# Reading a minibinder interface on a response regulator

Target sequence: MRGEGKITVLVTDDHAMFAQGVVRSLQEEDDIVVVGTAGSVEESVAAARMHAPDVVLMDYELPDGTGVDAAERIKAELPETKVVMVTSYTDEGVLVRAIEAGCSGYVTKHKVIEEVVSAVRAAAAGEALISPAMLARLLPKLRPTKRGVGADLTSREIEVLSLLAEGLANQAIADKLVISVHTVRHHVQNIITKLQAHSKLEAVATAAREGIIRYP

Starting binder sequence: SERERAKKHLERAKRYYSESIPYARKRIKEVSDPKKRKLLIDFLEEAKEAYKKTREALERIIQ

Here is the predicted structure of the unmutated complex.
Amino acid sequence: MRGEGKITVLVTDDHAMFAQGVVRSLQEEDDIVVVGTAGSVEESVAAARMHAPDVVLMDYELPDGTGVDAAERIKAELPETKVVMVTSYTDEGVLVRAIEAGCSGYVTKHKVIEEVVSAVRAAAAGEALISPAMLARLLPKLRPTKRGVGADLTSREIEVLSLLAEGLANQAIADKLVISVHTVRHHVQNIITKLQAHSKLEAVATAAREGIIRYP
Amino acid sequence: SERERAKKHLERAKRYYSESIPYARKRIKEVSDPKKRKLLIDFLEEAKEAYKKTREALERIIQ
Repeated sequence: MRGEGKITVLVTDDHAMFAQGVVRSLQEEDDIVVVGTAGSVEESVAAARMHAPDVVLMDYELPDGTGVDAAERIKAELPETKVVMVTSYTDEGVLVRAIEAGCSGYVTKHKVIEEVVSAVRAAAAGEALISPAMLARLLPKLRPTKRGVGADLTSREIEVLSLLAEGLANQAIADKLVISVHTVRHHVQNIITKLQAHSKLEAVATAAREGIIRYP
Repeated sequence: SERERAKKHLERAKRYYSESIPYARKRIKEVSDPKKRKLLIDFLEEAKEAYKKTREALERIIQ
């Protein structure tokens, strides 16, 4: 079975009514399958290990820790799994920690019923879910990276990175460079690896902090 | 303690509904897609009931 076109999702939140509403919204879509729910950090990590979902929707506040703690553990074992934080908590410190944990981004919890489908699709496609303006505000707060990281980036990869920093989605970059979106995704993955990052978002942040690109 | 954890859990739920209910009411008036509007209406009705239950549970814990 090819499996293309079905995005697998794990929903982590300790409030059952909220989780049920999110699941209902996602199950209205024929390209999305919810593989489970979890109510804690430990349950989320175990369920992610079991299902290897494409996307985890992760609440920040959980009874046994934070969603950032869970995200770090999931990304360490399942680098292909994308984590999207879903939280009412908009403190910039939370967003910095989410970037550093390798999350794809962030969705405000009170809007999630309406936005969750587009967020899941964007995350599964490898897109960043934080605006360029917000990332610019967070850059000074990120922890330092290793010296010399990114020295092996090709000129094409730097070109792709610059367009990512402008906020272009992968398809828009493909259109602009007159190449396939598949080729752009390949470049983005190489960039992530070479920058020792865990997401497109973290890769752009690293490149900007290290002066590899100019960030608006 | 378990009582403090339960209170904290309910307070988070209360905050969520206090923000999401007004948001849903506003968006119901703005969206043109009937399927999206129905989803928001269904959410709003469930959220109002959950909010009521959450407030009642908090009152019992405080007393």

The target is a response regulator transcription factor from the Terrabacteria group, and the binder is a 63-residue miniprotein. The site centres on the target's Met17, Phe18 and Ile113, a hydrophobic patch on two helices. Around it lie polar groups: Asp14, His15 and Glu61 in loops, Arg24 and Ser25 on one helix, and Lys109, His110, Lys111 and Glu114 on the other.

The binder meets this surface with its first and second helices. Each variant is made from the best design so far, called the template, and compared with it. All structures and binding effects here are computed, and only experiments could confirm them.

## 1. Binder position 23

The first variant puts arginine in place of Tyr23, which rests against the target's His110 and Lys111 and hydrogen-bonds to its Glu114. It ranks far worse, and the template stays. No reliable binding pose emerges. Arginine could in principle pair with glutamate, but it probably cannot replace the flat ring, and it brings positive charge near the target's lysine.

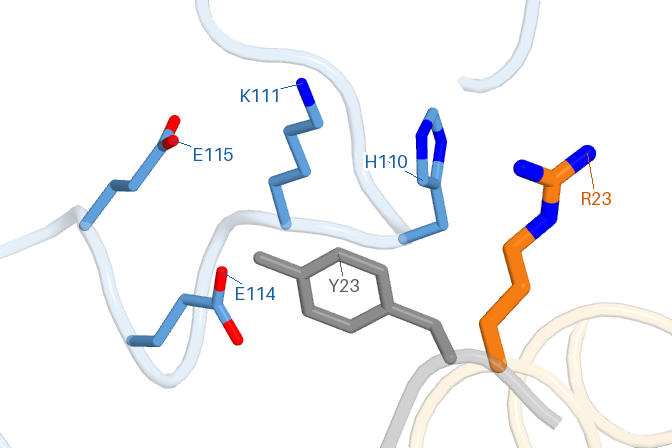
Arginine in place of Tyr23 near the target's His110, Lys111 and Glu114, with the old side chain gray, the new one orange and target residues blue. Each close-up shows one of several predicted models, with close polar atoms joined by dashes; the text goes by what most predictions agree on, which may be fewer bonds.

## 2. Binder positions 39 and 46

Valine goes in place of Leu39, which touches the target's Ser25, and tryptophan in place of Glu46, which forms a salt bridge with the target's Arg24. The pair is predicted to bind worse and is dropped. The binder's placement becomes uncertain. Valine's shorter reach or tryptophan's bulk could be responsible, but this variant cannot separate them.

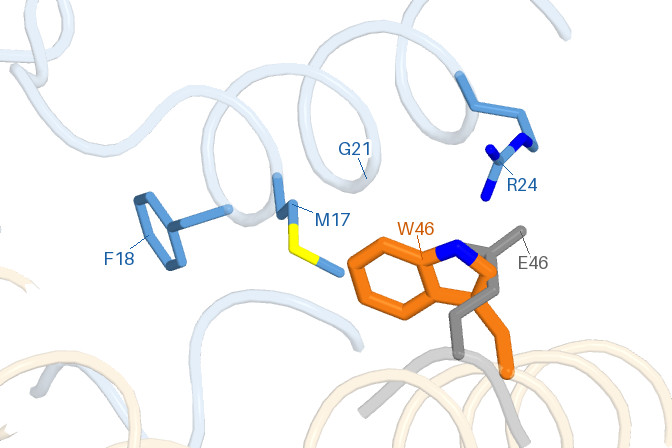
Tryptophan in place of Glu46, with the target's Met17, Phe18 and Arg24.

## 3. Binder position 13

Here glycine stands in place of Ala13, which only grazes the target's His15. The modelled interaction gets stronger, and this becomes the template. Gly13 makes a backbone hydrogen bond to His15. Elsewhere, the binder's Leu39 gains contact with the target's Glu28, while its Glu19 leaves the target's His110. Glycine usually costs a helix some stability, but losing the methyl group may let the backbone approach more closely.

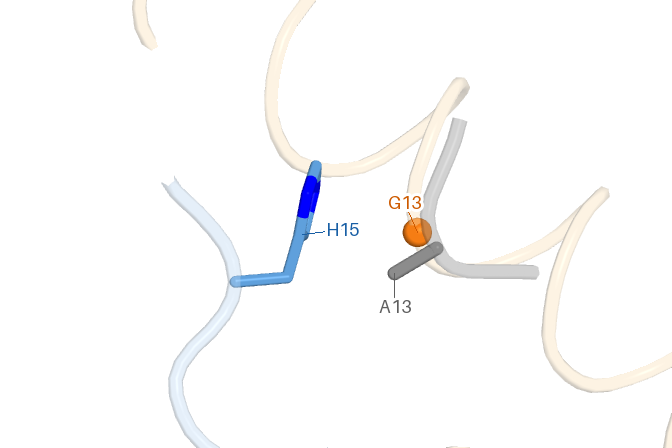
Glycine in place of Ala13, beside the target's His15.

## 4. Binder positions 43 and 46

This variant has methionine in place of Phe43, which lies on the target's Met17 and Ile113, and asparagine in place of Glu46, the partner of the target's Arg24. It ranks worse, so neither change is kept. Met43 holds Ile113 but loses Met17, and Asn46 merely brushes Met17 and Arg24. The binder's Leu39 also lifts off the target's Ser25 and Glu28, suggesting that the second helix sits less snugly.

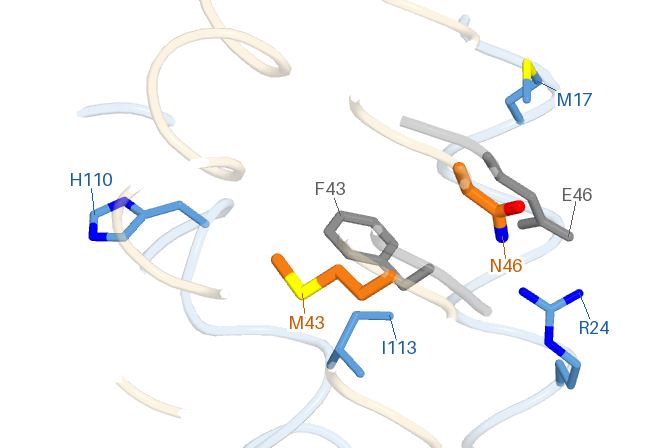
Methionine in place of Phe43 and asparagine in place of Glu46, near the target's Met17, Arg24 and Ile113.

## 5. Binder positions 20 and 50

Glutamine in place of Ser20, which hardly touches the target's His110, is combined with glycine in place of Ala50, which contacts the target's Met17. Predicted binding is far worse, and the template stands. No dependable pose is found. Glutamine may crowd the interface, while glycine removes a hydrophobic contact and may loosen the helix; either could contribute.

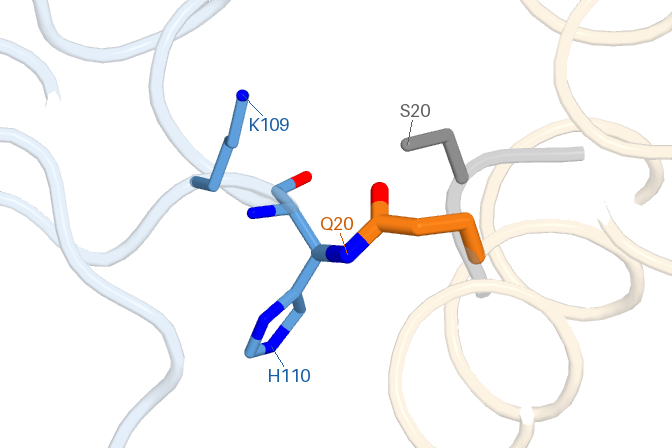
Glutamine in place of Ser20, with the target's Lys109 and His110.

## 6. Binder position 46

Asparagine in place of Glu46 now appears alone, removing the charge that pairs with the target's Arg24. The variant ranks about the same and is not adopted. Asn46 settles against the target's Met17, and the binder's Lys35 gains a salt bridge to the target's Glu29. These may offset the lost pairing. The result also points to Met43 as the likelier cause of the decline in variant 4.

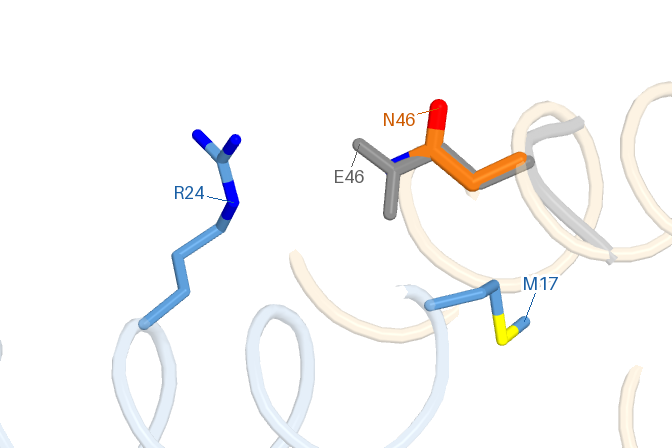
Asparagine in place of Glu46, between the target's Met17 and Arg24.

## 7. Binder position 43

Isoleucine is tried in place of Phe43, the ring spanning the target's Met17 and Ile113. The modelled interaction gets much weaker, and phenylalanine stays. The binder has no well-defined pose. Isoleucine is hydrophobic too, but shorter and branched near the backbone, so shape seems to matter as well as greasiness.

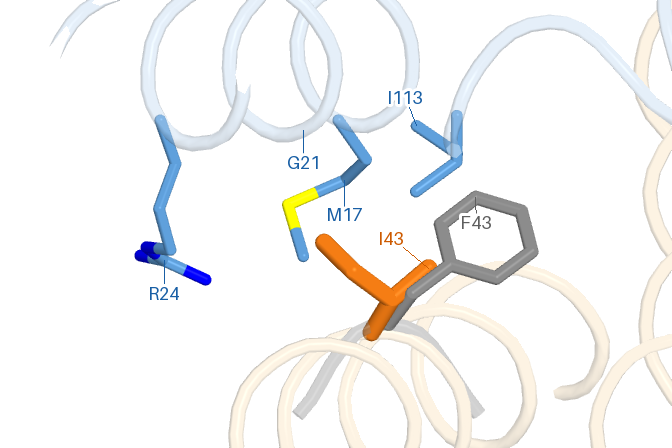
Isoleucine in place of Phe43, with the target's Met17, Arg24 and Ile113.

## 8. Binder position 16

Phenylalanine in place of Tyr16 removes a hydroxyl from a ring that lies against the target's Phe18 and Lys109. This ranks worse and is set aside. Phe16 touches the same residues, so the contacts do not explain the loss. A polar tip may simply suit these surroundings better.

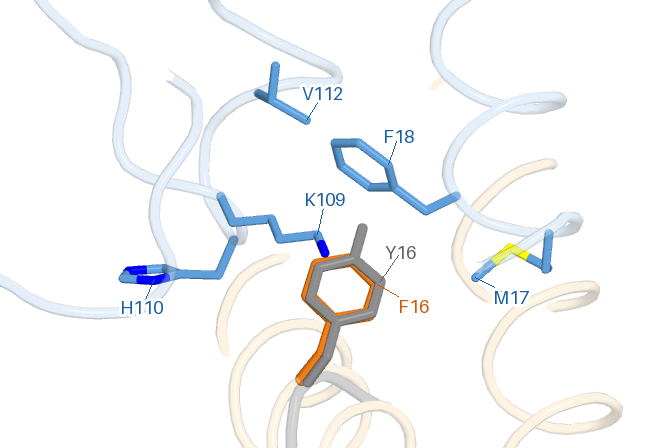
Phenylalanine in place of Tyr16, near the target's Phe18, Lys109 and His110.

## 9. Binder positions 27 and 46

Tyrosine goes in place of Arg27 and glycine in place of Glu46. The old residues form salt bridges with the target's Glu114 and Arg24, respectively. The variant is predicted to bind far worse and is discarded. Its pose is unresolved. Since the Glu46 bridge was dispensable in variant 6, suspicion falls on losing Arg27 or on glycine weakening the helix, though neither is isolated.

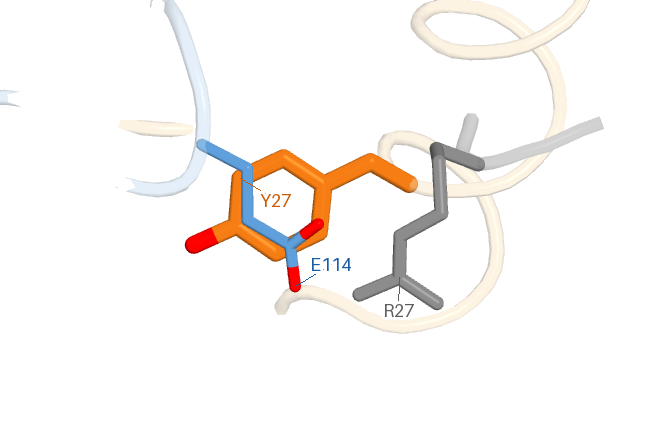
Tyrosine in place of Arg27, beside the target's Glu114.

## 10. Binder positions 36 and 46

Leucine in place of Lys36, which has no lasting target contact, accompanies asparagine in place of Glu46, still paired with the target's Arg24. The combination ranks better, and both changes enter the template.

Leu36 lies against the target's Glu114, and Asn46 against its Met17. The binder's Leu40 and Ala47 now reach the target's Ile113 and Met17, respectively, and the bridge from its Lys35 to the target's Glu29 appears again. Asn46 alone made little difference, so leucine probably supplies the gain, perhaps by seating the second helix more closely.

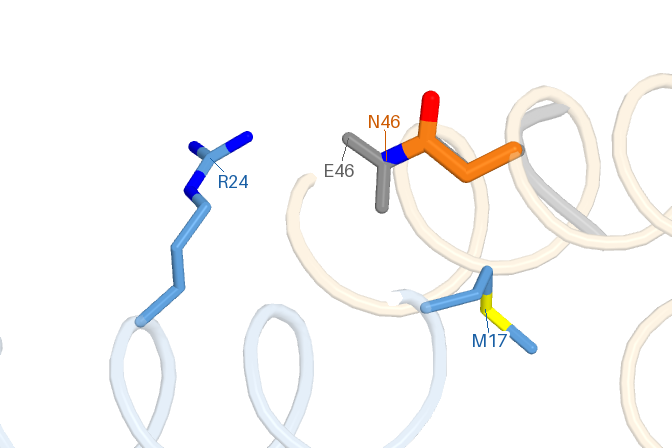
Asparagine in place of Glu46, with the target's Met17 and Arg24.

## 11. Binder position 7

Next comes isoleucine in place of Lys7, a first-helix residue with no steady target contact. The ranking is essentially unchanged, and the template keeps lysine. Ile7 makes no steady contact either, so the added hydrophobic surface apparently has nothing on the target to cover.

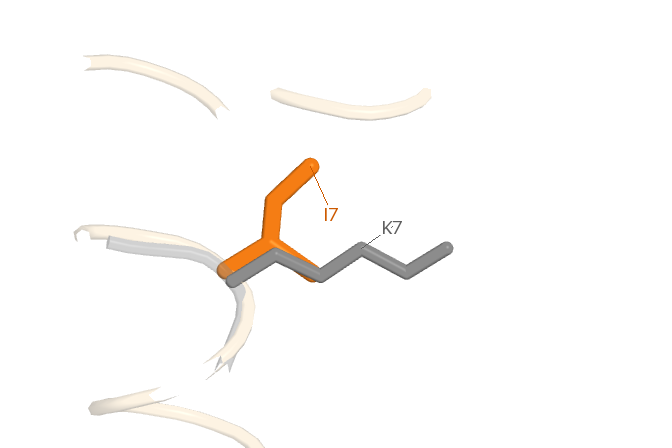
Isoleucine in place of Lys7, with no target residue close enough to draw.

## 12. Binder position 20

Glutamine in place of Ser20 returns by itself, where serine just skims the target's His110. The modelled interaction gets weaker, so serine remains. Gln20 does press against His110, but the binder's Arg12 loses its packing on the target's His15, and its Ala47 leaves the target's Met17. The longer side chain may gain a local contact by nudging the rest of the binder away.

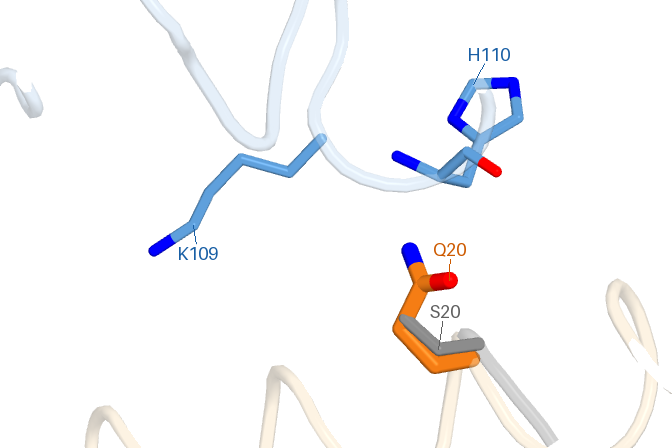
Glutamine in place of Ser20, next to the target's Lys109 and His110.

## 13. Binder position 16

This variant carries glutamate in place of Tyr16, whose ring now touches the target's Met17, Phe18 and Lys109. It is predicted to bind better and becomes the template.

Glu16 still lies against Phe18 and Lys109, and it adds a salt bridge to Lys109 and a hydrogen bond to the target's Ser88. These seem to outweigh the nearby like charge of the target's Asp59. The binder's Tyr17 and Ser20 also gain contact with Phe18, and Ser20 with the target's His110, perhaps because the bulky ring is gone.

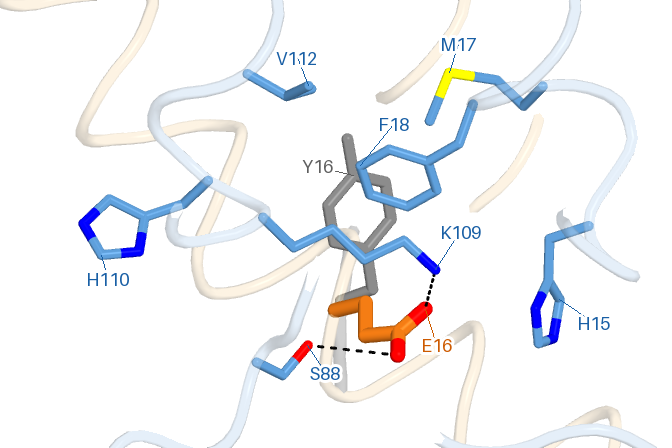
Glutamate in place of Tyr16, among the target's Phe18, Ser88 and Lys109.

## 14. Binder position 43

Tyrosine in place of Phe43 adds a hydroxyl to the ring covering the target's Met17, Phe18 and Ile113. The variant ranks far worse and goes no further. Tyr43 keeps Phe18 and Ile113 but loses Met17, and the binder's Lys35 no longer rests on the target's Glu28. The hydrophobic patch probably offers the hydroxyl neither room nor a partner.

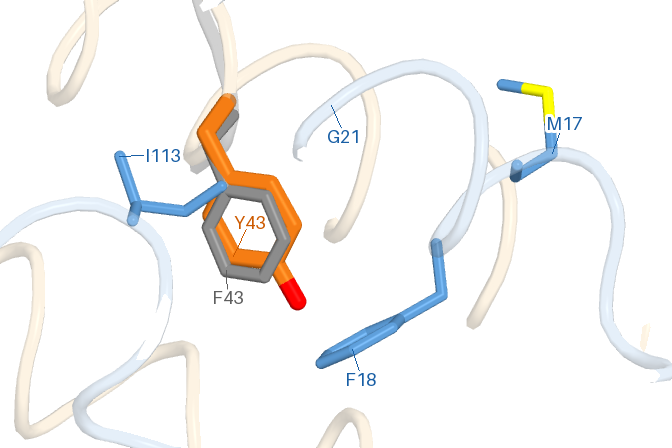
Tyrosine in place of Phe43, against the target's Met17, Phe18 and Ile113.

## 15. Binder position 17

Alanine goes in place of Tyr17, which lies across the target's Met17 and Phe18. The modelled interaction gets far weaker, and tyrosine is retained. Ala17 reaches only Met17. The binder's Ser20 loses the target's Phe18 and His110, and its Arg15 loses a salt bridge to the target's Glu61. Although the binder's Leu40 picks up the target's Glu114, removing the ring seems to unsettle the first helix.

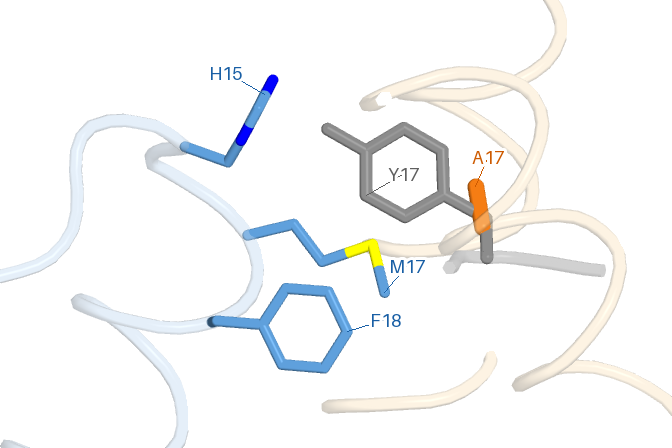
Alanine in place of Tyr17, near the target's His15, Met17 and Phe18.

## 16. Binder position 43

Valine is put in place of Phe43, again at the target's Met17, Phe18 and Ile113. It is predicted to bind far worse, leaving the template as it is. No trustworthy pose results. Like isoleucine, valine is probably too short and branched to span the patch.

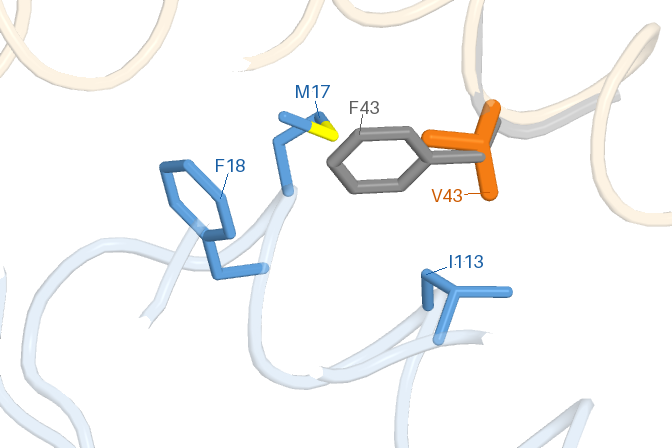
Valine in place of Phe43, with the target's Met17, Phe18 and Ile113.

## 17. Binder position 16

Here valine sits in place of Glu16, which touches the target's Phe18 and bonds to its Ser88 and Lys109. This ranks worse, so glutamate stays. Val16 contacts Phe18 and Lys109 but can form neither polar bond. The binder's Ser20 loses Phe18, while its Arg15 gains packing on the target's Tyr89. Together with variants 8 and 13, this suggests that the position rewards a polar end.

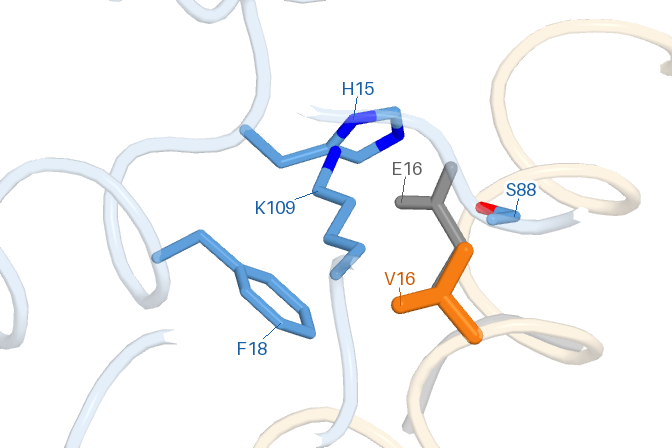
Valine in place of Glu16, near the target's Phe18, Ser88 and Lys109.

## 18. Binder position 12

Phenylalanine goes in place of Arg12, which forms salt bridges with the target's Asp14 and Glu61 and lies against its His15. The variant ranks far worse and is not kept. The pose shifts: Phe12 touches only Glu61, and the binder's His9 loses its packing on Asp14 and His15 and its backbone hydrogen bond to His15. Arginine's charge likely anchors this end of the helix to the acidic loops.

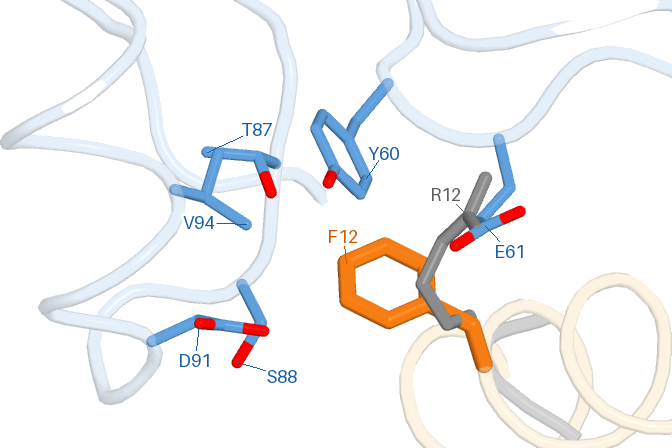
Phenylalanine in place of Arg12, with the old binder laid onto the new pose, near the target's Tyr60, Glu61 and Ser88.

## The resulting design

Final binder sequence: SERERAKKHLERGKREYSESIPYARKRIKEVSDPKLRKLLIDFLENAKEAYKKTREALERIIQ

The best design is variant 13, which carries glycine in place of Ala13, glutamate in place of Tyr16, leucine in place of Lys36 and asparagine in place of Glu46. It ranks far better than the starting binder, and its interface is predicted with confidence.

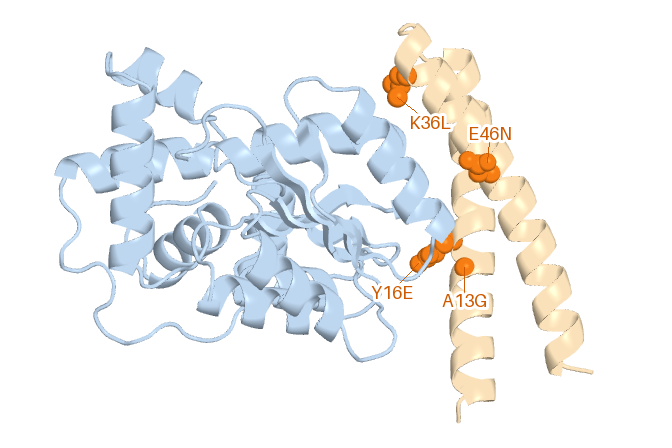
The final complex, with the target pale blue, the binder pale orange and side chains that differ from the start as orange spheres.

## What this target wants from a binder

The predictions favor aromatic cover for the target's Met17, Phe18 and Ile113, supplied by the binder's Tyr17 and Phe43. Position 43 looks especially particular: smaller branched side chains and even an added hydroxyl rank far worse. The binder's Leu39, Leu40, Ala47 and Ala50 extend the packing, and leucine appears useful at position 36.

Around that core, the predictions favor matched polar partners. The binder's Arg12 meets the target's Asp14 and Glu61, and its Glu16 meets the target's Lys109 and Ser88. The binder's Tyr23 and Arg27 both engage the target's Glu114, though only Tyr23 is tested alone. Small residues suit the close approaches, with glycine at binder position 13 and serine at 20, while position 46 accepts glutamate or asparagine.

The changes to avoid, by these predictions, are stripping the rings from binder positions 17, 23 or 43, making positions 12 or 16 purely hydrophobic, and adding bulk at position 20.